# Notebook: a nanobody against HypC, substitution by substitution

The target was HypC, a small protein that helps assemble the metal centre of hydrogenase enzymes. The binder was a nanobody (VHH), a single antibody domain that reaches its target mainly through three loops, CDR1 to CDR3. All structures and binding outcomes in this notebook are computed predictions, not laboratory measurements.

Target, HypC: MCLGIPAKIIEVDRENGVAVVDVFGNKAEVDITLVEDVEPGDYVMVHAGAAIAKVDEEQWKESFEMWKQVLEAVNREYERLYGNQSEA

Binder, starting design: QVQLQESGGGLVQAGGSLRLSCAASGSSFSDNIHGWYRQAPGKQRELLASIPSDVLTLYADSVKDRFTISRDNAKNTVYLQINSLKPEDTAVYYCNSVVILSPSDLEFYWGQGTQVTVSS

The predicted pose of the binder on its target:
Amino acid sequence: MCLGIPAKIIEVDRENGVAVVDVFGNKAEVDITLVEDVEPGDYVMVHAGAAIAKVDEEQWKESFEMWKQVLEAVNREYERLYGNQSEA
Amino acid sequence: QVQLQESGGGLVQAGGSLRLSCAASGSSFSDNIHGWYRQAPGKQRELLASIPSDVLTLYADSVKDRFTISRDNAKNTVYLQINSLKPEDTAVYYCNSVVILSPSDLEFYWGQGTQVTVSS
């Protein structure tokens, strides 16, 4: 259905209903009002600026690998069309 | 099917700023990967920034200190804030969307571009 992107909770601000997450090495703030009892180190799926599900580490890794492949494929298609290829 | 319309280009003096907009059609905007590219005369099109989700942005090293990509899912619009502009930034700026049908089936869509001209 919708594509959530895998993230890891870094810190939680329960007063404001938000958390800082790590997504592929980038920090971002997400709404956590749709999930319960998240804590730093928890794995979540993020869609439209909100954590929409808690997931276990295995589920998170599967999603992470899928997204990594998608992002690499996008990058390869651009490099193939426009010549921004690495020197080998 | 996605249709993309860029706007916000124009003539600006060096040191100035512009905010480019890309209005997208389609019901899956928040699921799509969006990006901004440019092509200067006589050069190949180059990737500037990508926003694969609301919480992940990626930048080319050449622009990461001056350009900011963002998106507004309610308006189906992607933005590129371009600051501290130099004559070398003169180009046609294109937005792009990638529809993910499956991990191995991606569809690429491009806008018509908007001209940015930076005078010294």
């Amino acid at each position: 259905m919708c594509l959530g992107i895998p993230a890891k909770i870094i810190e939680v601000d329960r007063e404001n209903g938000v958390a800082v997450v790590d997504v592929f090495g980038n920090k971002a703030e997400v709404d956590i009002t749709l999930v319960e009892d998240v804590e730093p180190g928890d794995y979540v799926m993020v869609h439209a600026g909100a954590a929409i599900a808690k997931v276990d580490e295995e589920q998170w890794k599967e999603s992470f690998e899928m997204w990594k492949q998608v992002l690499e494929a996008v990058n390869r298609e651009y490099e193939r069309l426009y010549g921004n290829q690495s020197e080998a | 099917q996605v249709q993309l319309q860029e706007s916000g280009g124009g003539l600006v003096q060096a040191g100035g700023s512009l905010r480019l907009s890309c209005a997208a059609s389609g019901s899956s905007f928040s699921d799509n990967i969006h990006g901004w590219y440019r092509q200067a005369p006589g050069k190949q099109r180059e990737l500037l920034a990508s926003i694969p989700s609301d919480v992940l942005t990626l930048y080319a090293d050449s622009v990461k200190d001056r350009f900011t990509i963002s998106r507004d899912n309610a308006k189906n619009t992607v933005y590129l804030q371009i600051n501290s502009l130099k004559p070398e930034d003169t180009a046609v700026y294109y937005c792009n969307s990638v529809v993910i049908l499956s991990p191995s089936d991606l569809e690429f869509y491009w806008g018509q571009g908007t001209q940015v001209t930076v005078s010294s």

Numbering runs sequentially along each chain as shown, not by an antibody scheme.

## The site

The modelled site on HypC had two parts. One was a helical face lined by W67, V70, L71, V74, E77 and Y78, with Y82 at its edge. The other was a patch of strands and loops including L3, I5, V23, A28 and A48. In the starting design, CDR3 lay along the helices: I100 on L3, W67 and V70, and F108 on V74 and E77. CDR2 covered the strands, with V55 on V23, A28 and V46. In CDR1, the side chain of D31 hydrogen-bonded to the backbone of L3. Framework residues Y37 and L47 met Y78, while R45 and W110 met Y82.

Each round applied its substitutions to the incumbent, the best design so far.

## Round 1: V98I and F108W

Both residues sat in CDR3. V98 packed against the target's V74, and F108 against V74 and E77.

With V98I and F108W applied, binding to HypC was presumably enhanced, by a plain margin, and the pair became the incumbent. I98 kept its contact with V74, while W108 held V74 and E77 and added Y78. L106 also gained V74, though I33 lost its firm contact with W67. Tryptophan's larger aromatic surface may have helped, but the two changes were not separated.

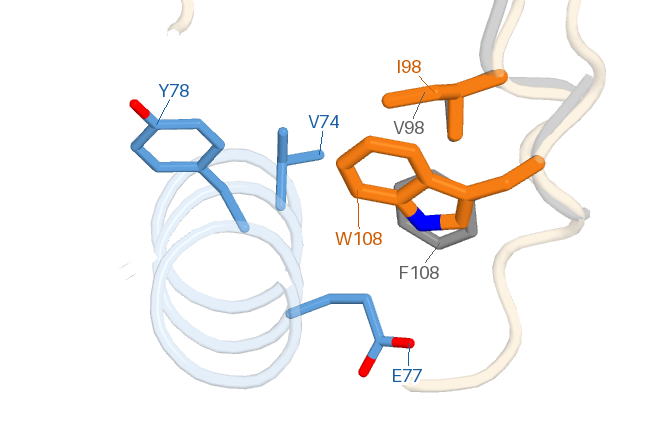
Close-up of V98I and F108W with target residues V74, E77 and Y78; the old side chains are gray, the new ones orange and the target's residues blue. Only one of the repeated predictions is pictured each time, with dashes for its possible hydrogen bonds; the description keeps to bonds found in a majority of the models.

## Round 2: P52T and T57L

Both positions were in CDR2. P52 packed on the target's L71, and T57 only grazed N26.

The P52T, T57L variant's affinity for the target was predicted to have increased plainly, and it became the incumbent. T52 now packed on W67, while L57 still only grazed N26. Nearby, D31 packed on L3, L56 reached L71, and the backbones of S53 and G49 hydrogen-bonded; D54 lost its bond to the backbone of A48. Most gains lay away from the substituted residues, so the contacts do not show which change mattered.

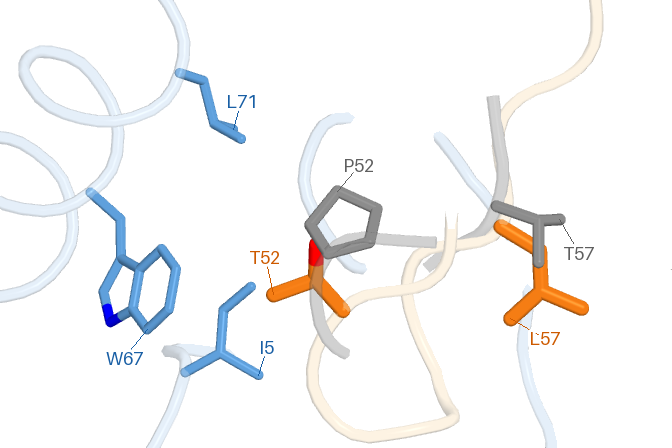
Close-up of P52T and T57L with target residues I5, W67 and L71.

## Round 3: D54E and W108S

In CDR2, D54 packed on the target's A48. In CDR3, W108 covered V74, E77 and Y78.

As a result of D54E and W108S, affinity was expected to decrease by a large margin, and the incumbent stayed. E54 still packed on A48, but S108 kept only a slight touch on E77. S53 also lost its contact with I5 and its backbone bond with G49. A small, polar serine probably cannot replace the broad aromatic surface of tryptophan, though D54E may have contributed.

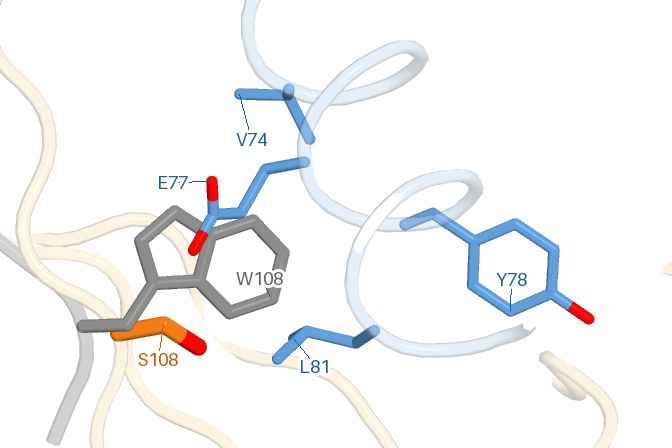
Close-up of W108S with target residues V74, E77, Y78 and L81.

## Round 4: D31Y and L106M

In CDR1, the D31 side chain hydrogen-bonded to the backbone of the target's L3 and packed on that residue. In CDR3, L106 packed on A73 and V74.

With D31Y and L106M applied, binding to the target was presumably reduced, and greatly; the incumbent stood. Y31 still packed on L3 but without the hydrogen bond, and I100 lost L3. M106 kept its contacts and added V70. The likelier weak point is therefore position 31, where the small, charged aspartate had gone.

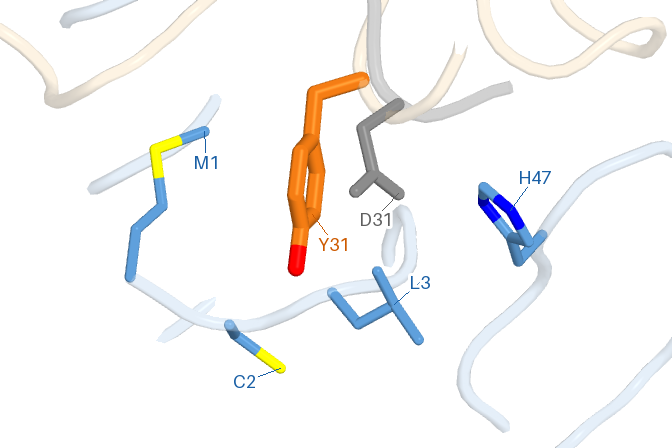
Close-up of D31Y with target residues M1, C2, L3 and H47.

## Round 5: D31T and I33L

D31 again offered its hydrogen bond and packing at L3. I33, also in CDR1, lightly touched the target's W67, V70, L71 and V74.

The D31T, I33L variant's affinity was predicted to have decreased by a large margin, leaving the incumbent in place. T31 packed on C2 instead of L3, and L33 touched only V70 and V74. The S53 to G49 bond, the L56 contact with L71 and the I100 contact with L3 also disappeared. Threonine lacks aspartate's charge, which may have mattered, but both substitutions coincided with lost contacts.

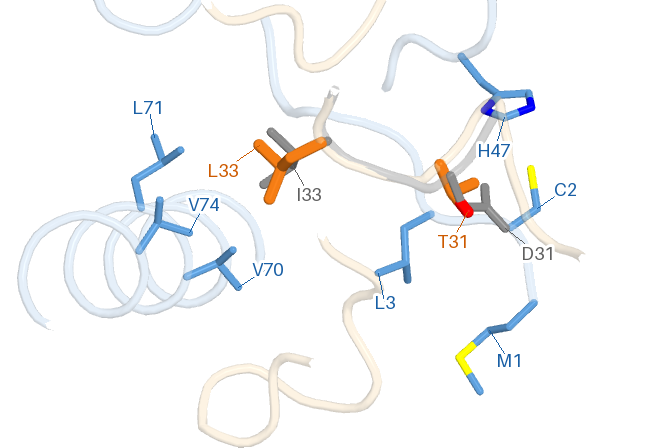
Close-up of D31T and I33L with target residues M1, C2, L3, H47, V70, L71 and V74.

## Round 6: I33L and I98W

I33 made its light contacts with W67, V70, L71 and V74, and I98 packed on V74.

As a result of I33L and I98W, affinity was expected to decrease sharply, so the incumbent was kept. The model gave no dependable placement for the variant, so its contacts cannot be read. Tryptophan is much bulkier than isoleucine and may not have fitted at 98, but this round cannot separate the two.

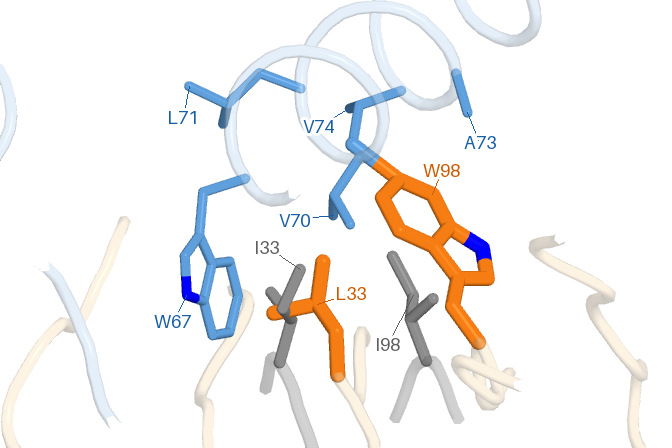
Close-up of I33L and I98W with target residues W67, V70, L71, A73 and V74.

## Round 7: L106F and W108F

Both positions lay in CDR3. L106 packed on the target's A73 and V74, and W108 on V74, E77 and Y78.

With L106F and W108F applied, binding was presumably reduced by a wide margin, and the incumbent remained. No trustworthy pose emerged to explain it. W108F restored the starting residue, which had supported a modelled interface before, so the added bulk of F106 is a suspect, though an unproven one.

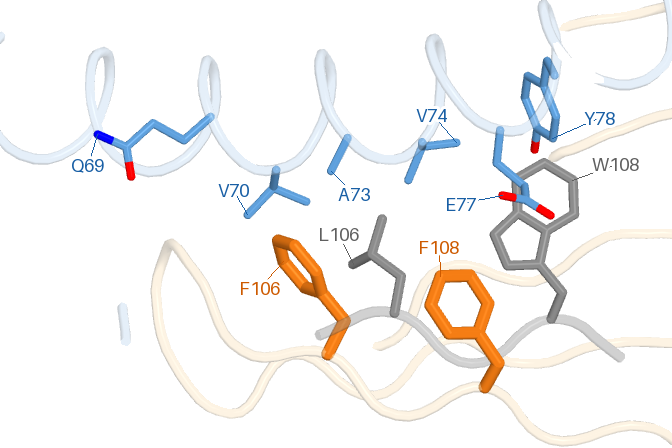
Close-up of L106F and W108F with target residues Q69, V70, A73, V74, E77 and Y78.

## Round 8: D31L and L57F

D31 held L3 through its hydrogen bond and packing. L57, in CDR2, grazed the target's N26.

The D31L, L57F variant's affinity for HypC was predicted to have fallen greatly, and the incumbent carried on. L31 still packed on L3, but the hydrogen bond was gone, as was the I100 contact with L3. F57 grazed N26 just as L57 had. Leucine's side chain cannot hydrogen-bond, which probably accounts for part of the loss.

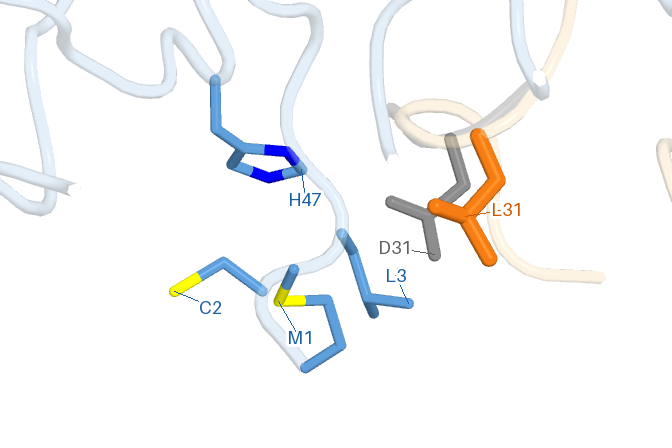
Close-up of D31L with target residues M1, C2, L3 and H47.

## Round 9: D54E and L58R

D54 packed on the target's A48, and L58, also in CDR2, grazed N26.

As a result of D54E and L58R, affinity was expected to decrease plainly, and the incumbent held its place. E54 kept A48, while R58 left N26 for a slight touch on A88. S53 lost its backbone bond with G49, and L56 lost N26 and L71. Glutamate's extra length or arginine's size and charge may have disturbed CDR2; the contacts do not say which.

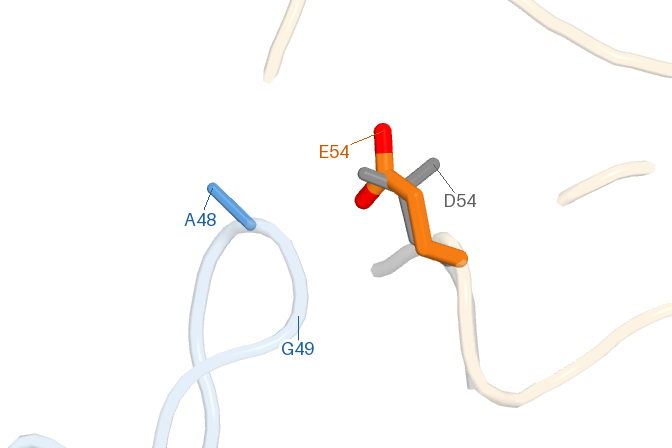
Close-up of D54E with target residues A48 and G49.

## Round 10: D31Y and S53H

D31 held L3 as before. In CDR2, S53 packed on the target's I5, its side chain hydrogen-bonded to the backbone of V46, and its backbone bonded with that of G49.

With D31Y and S53H applied, binding to the target was presumably much reduced, and the incumbent was retained. The variant had no reliable modelled pose. Both replacements are far larger than the originals, so crowding is a reasonable guess, but no more than that.

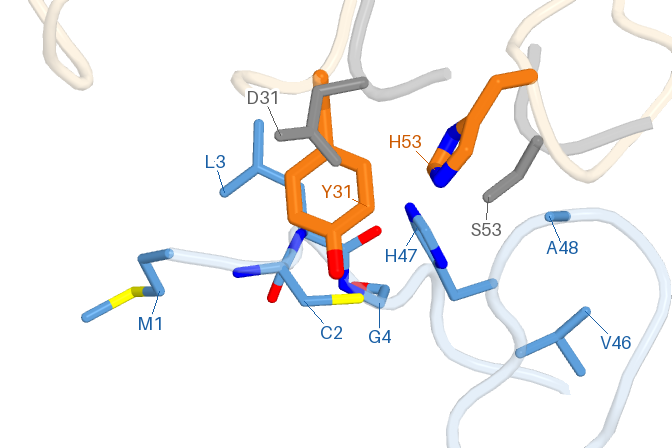
Close-up of D31Y and S53H, the variant laid onto the earlier design's pose, with target residues M1, C2, L3, G4, V46, H47 and A48.

## Round 11: S30L and P103T

In CDR1, S30 hydrogen-bonded to the target's H47. In CDR3, P103 packed on M66.

The S30L, P103T variant's affinity was predicted to have increased plainly, and it became the incumbent. L30 exchanged the hydrogen bond for packing on H47. T103 kept M66, added Q69 and V70, and hydrogen-bonded to Q69. Threonine can offer a polar group that proline's side chain lacks, a likely advantage beside Q69, although the share owed to S30L is unknown.

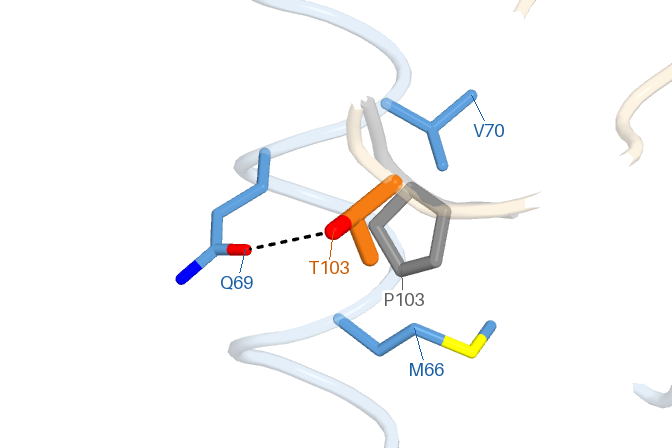
Close-up of P103T with target residues M66, Q69 and V70.

## Round 12: S53D and D54F

These neighbours sat in CDR2. The S53 backbone bonded with that of the target's G49, and D54 packed on A48.

As a result of S53D and D54F, affinity was expected to decrease by a large margin, and the incumbent stayed. The modelled pose was too uncertain to interpret. The pair moved a negative charge from 54 to 53 and put a bulky aromatic at 54; either could have been harmful.

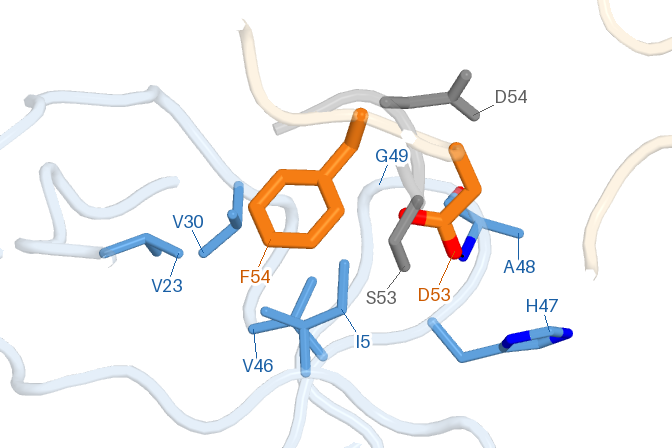
Close-up of S53D and D54F with target residues I5, V23, V30, V46, H47, A48 and G49.

## Round 13: L30Y and D31E

Both were in CDR1. L30 packed on the target's H47. D31 hydrogen-bonded to the backbone of L3 and to H47, and packed on L3.

With L30Y and D31E applied, binding was presumably reduced, again greatly, and the incumbent stood. Y30 packed on H47 and A48, but E31 only brushed C2, L3 and H47, and I100 lost L3. Glutamate has aspartate's charge on a longer side chain, so charge alone was probably not enough at 31.

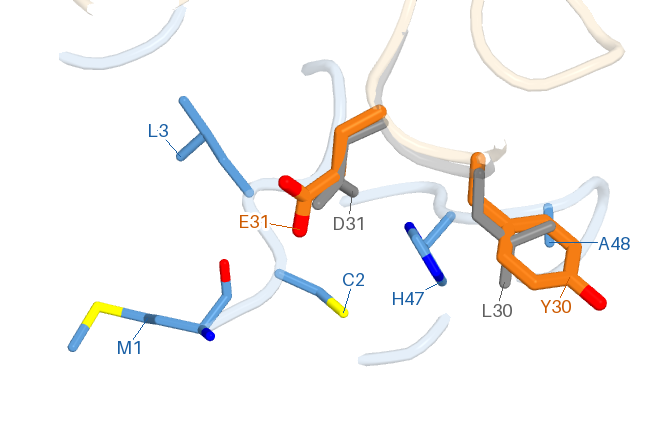
Close-up of L30Y and D31E with target residues M1, C2, L3, H47 and A48.

## Round 14: D31W and I33Y

D31 held L3 and H47, while I33 lightly touched W67, V70, L71 and V74.

The D31W, I33Y variant's affinity for the target was predicted to have decreased sharply, so the incumbent was kept. W31 barely met H47, although Y33 packed on V74. T52 gained I5, and the backbones of R45 and E46 bonded to Y78, but L47 lost both its backbone bond to Y78 and its packing there. L30 also left H47. Two larger aromatics in CDR1 may have shifted the binder.

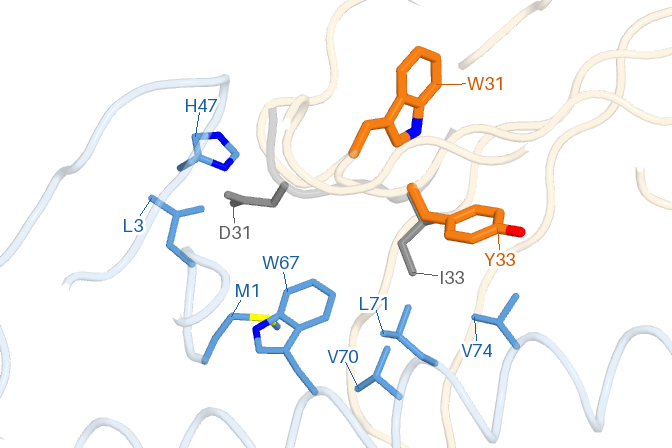
Close-up of D31W and I33Y with target residues M1, L3, H47, W67, V70, L71 and V74.

## Round 15: D54E and L57R

D54 packed on the target's A48, and L57 grazed N26.

As a result of D54E and L57R, affinity was expected to decrease plainly, and the incumbent held. E54 kept A48 and gained a hydrogen bond to the backbone of G49, while R57 still grazed N26. Against that, the S53 to G49 backbone bond, the L56 contact with L71 and the T103 bond to Q69 were lost. The longer glutamate may have gained its bond at its neighbours' expense.

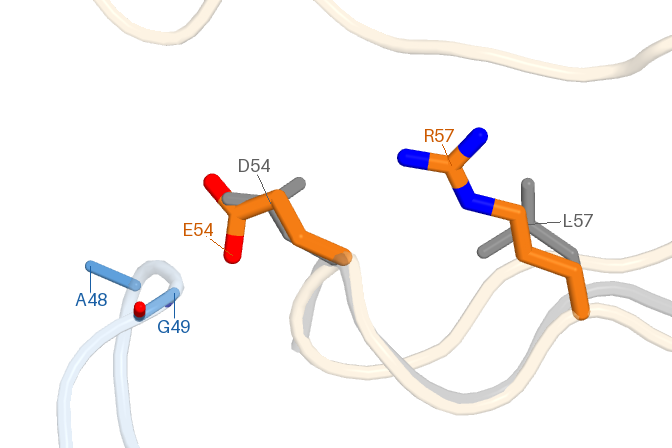
Close-up of D54E with target residues A48 and G49.

## Round 16: S53N and V55N

S53 shared its backbone bond with the target's G49, and V55 packed on V23, A28 and V46.

With S53N and V55N applied, binding to HypC was presumably greatly reduced, and the incumbent was unchanged. No dependable pose was available. Polar asparagine is a poor match for the nonpolar surroundings of V55, a plausible cause, though S53N changed at the same time.

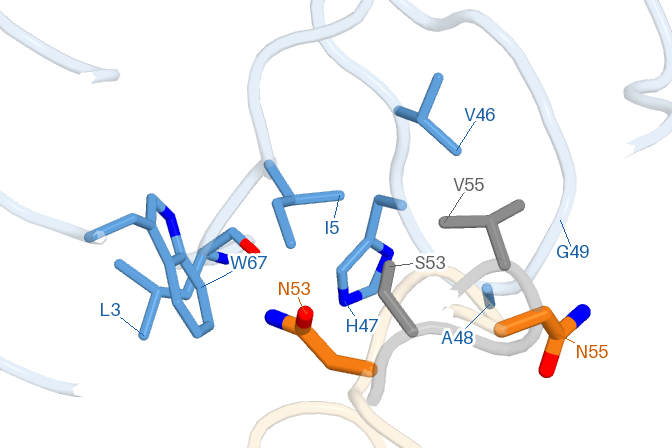
Close-up of S53N and V55N, the variant laid onto the earlier design's pose, with target residues L3, I5, V46, H47, A48, G49 and W67.

## The final design

The best design was the incumbent set in round 11. It carries S30L, P52T, T57L, V98I, P103T and F108W, and its affinity is predicted to be far better than that of the start.

Final design: QVQLQESGGGLVQAGGSLRLSCAASGSSFLDNIHGWYRQAPGKQRELLASITSDVLLLYADSVKDRFTISRDNAKNTVYLQINSLKPEDTAVYYCNSIVILSTSDLEWYWGQGTQVTVSS

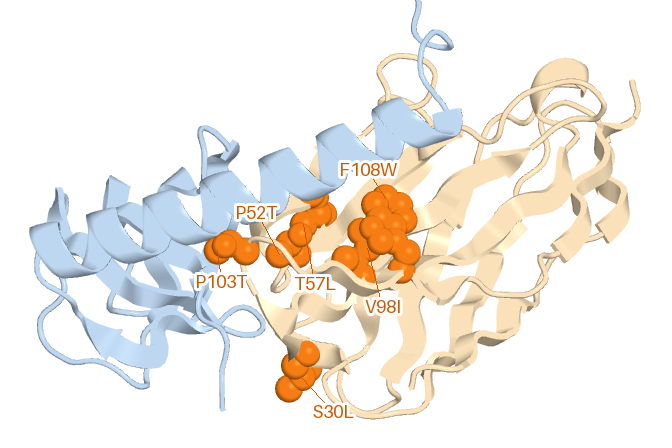
The whole final complex, with the target pale blue, the binder pale orange and the side chains that differ from the start shown as orange spheres.

## What this target wants from a binder

Across the helices, the predictions favor nonpolar and aromatic side chains in CDR3. Tryptophan at 108 spans V74, E77 and Y78; serine lost most of that contact, and phenylalanine was in the weaker design each time the two were compared, always alongside another change. Isoleucine at 98 and leucine at 106 suit the V74 region, while larger aromatics there came with large predicted losses. Threonine at 103 is favored for its added reach to Q69 and V70.

At L3, the predictions favor aspartate at 31. Tyrosine, threonine, leucine, glutamate and tryptophan all accompanied large losses, and wherever a pose could be read, the hydrogen bond to L3 was missing. Every one had a partner substitution, so the case is strong but not isolated. Beside it, leucine at 30 can pack on H47, and isoleucine at 33 is best left alone.

Along the strands, the predictions favor a compact CDR2: serine at 53, aspartate at 54, and nonpolar V55 and L56. Histidine, aspartate and asparagine at 53 all appeared in much weaker variants, and glutamate at 54 never appeared in a better one, even when it gained a bond. Threonine at 52 and leucine at 57 came as a favorable pair, with their shares unknown.

Framework residues Y37, R45, L47 and W110 meet Y78 and Y82, but none was substituted, so keeping them is a cautious default. The things to avoid are bulk in tight places, polar groups against the nonpolar strands, and trading D31 for a side chain that merely resembles it in charge or contact.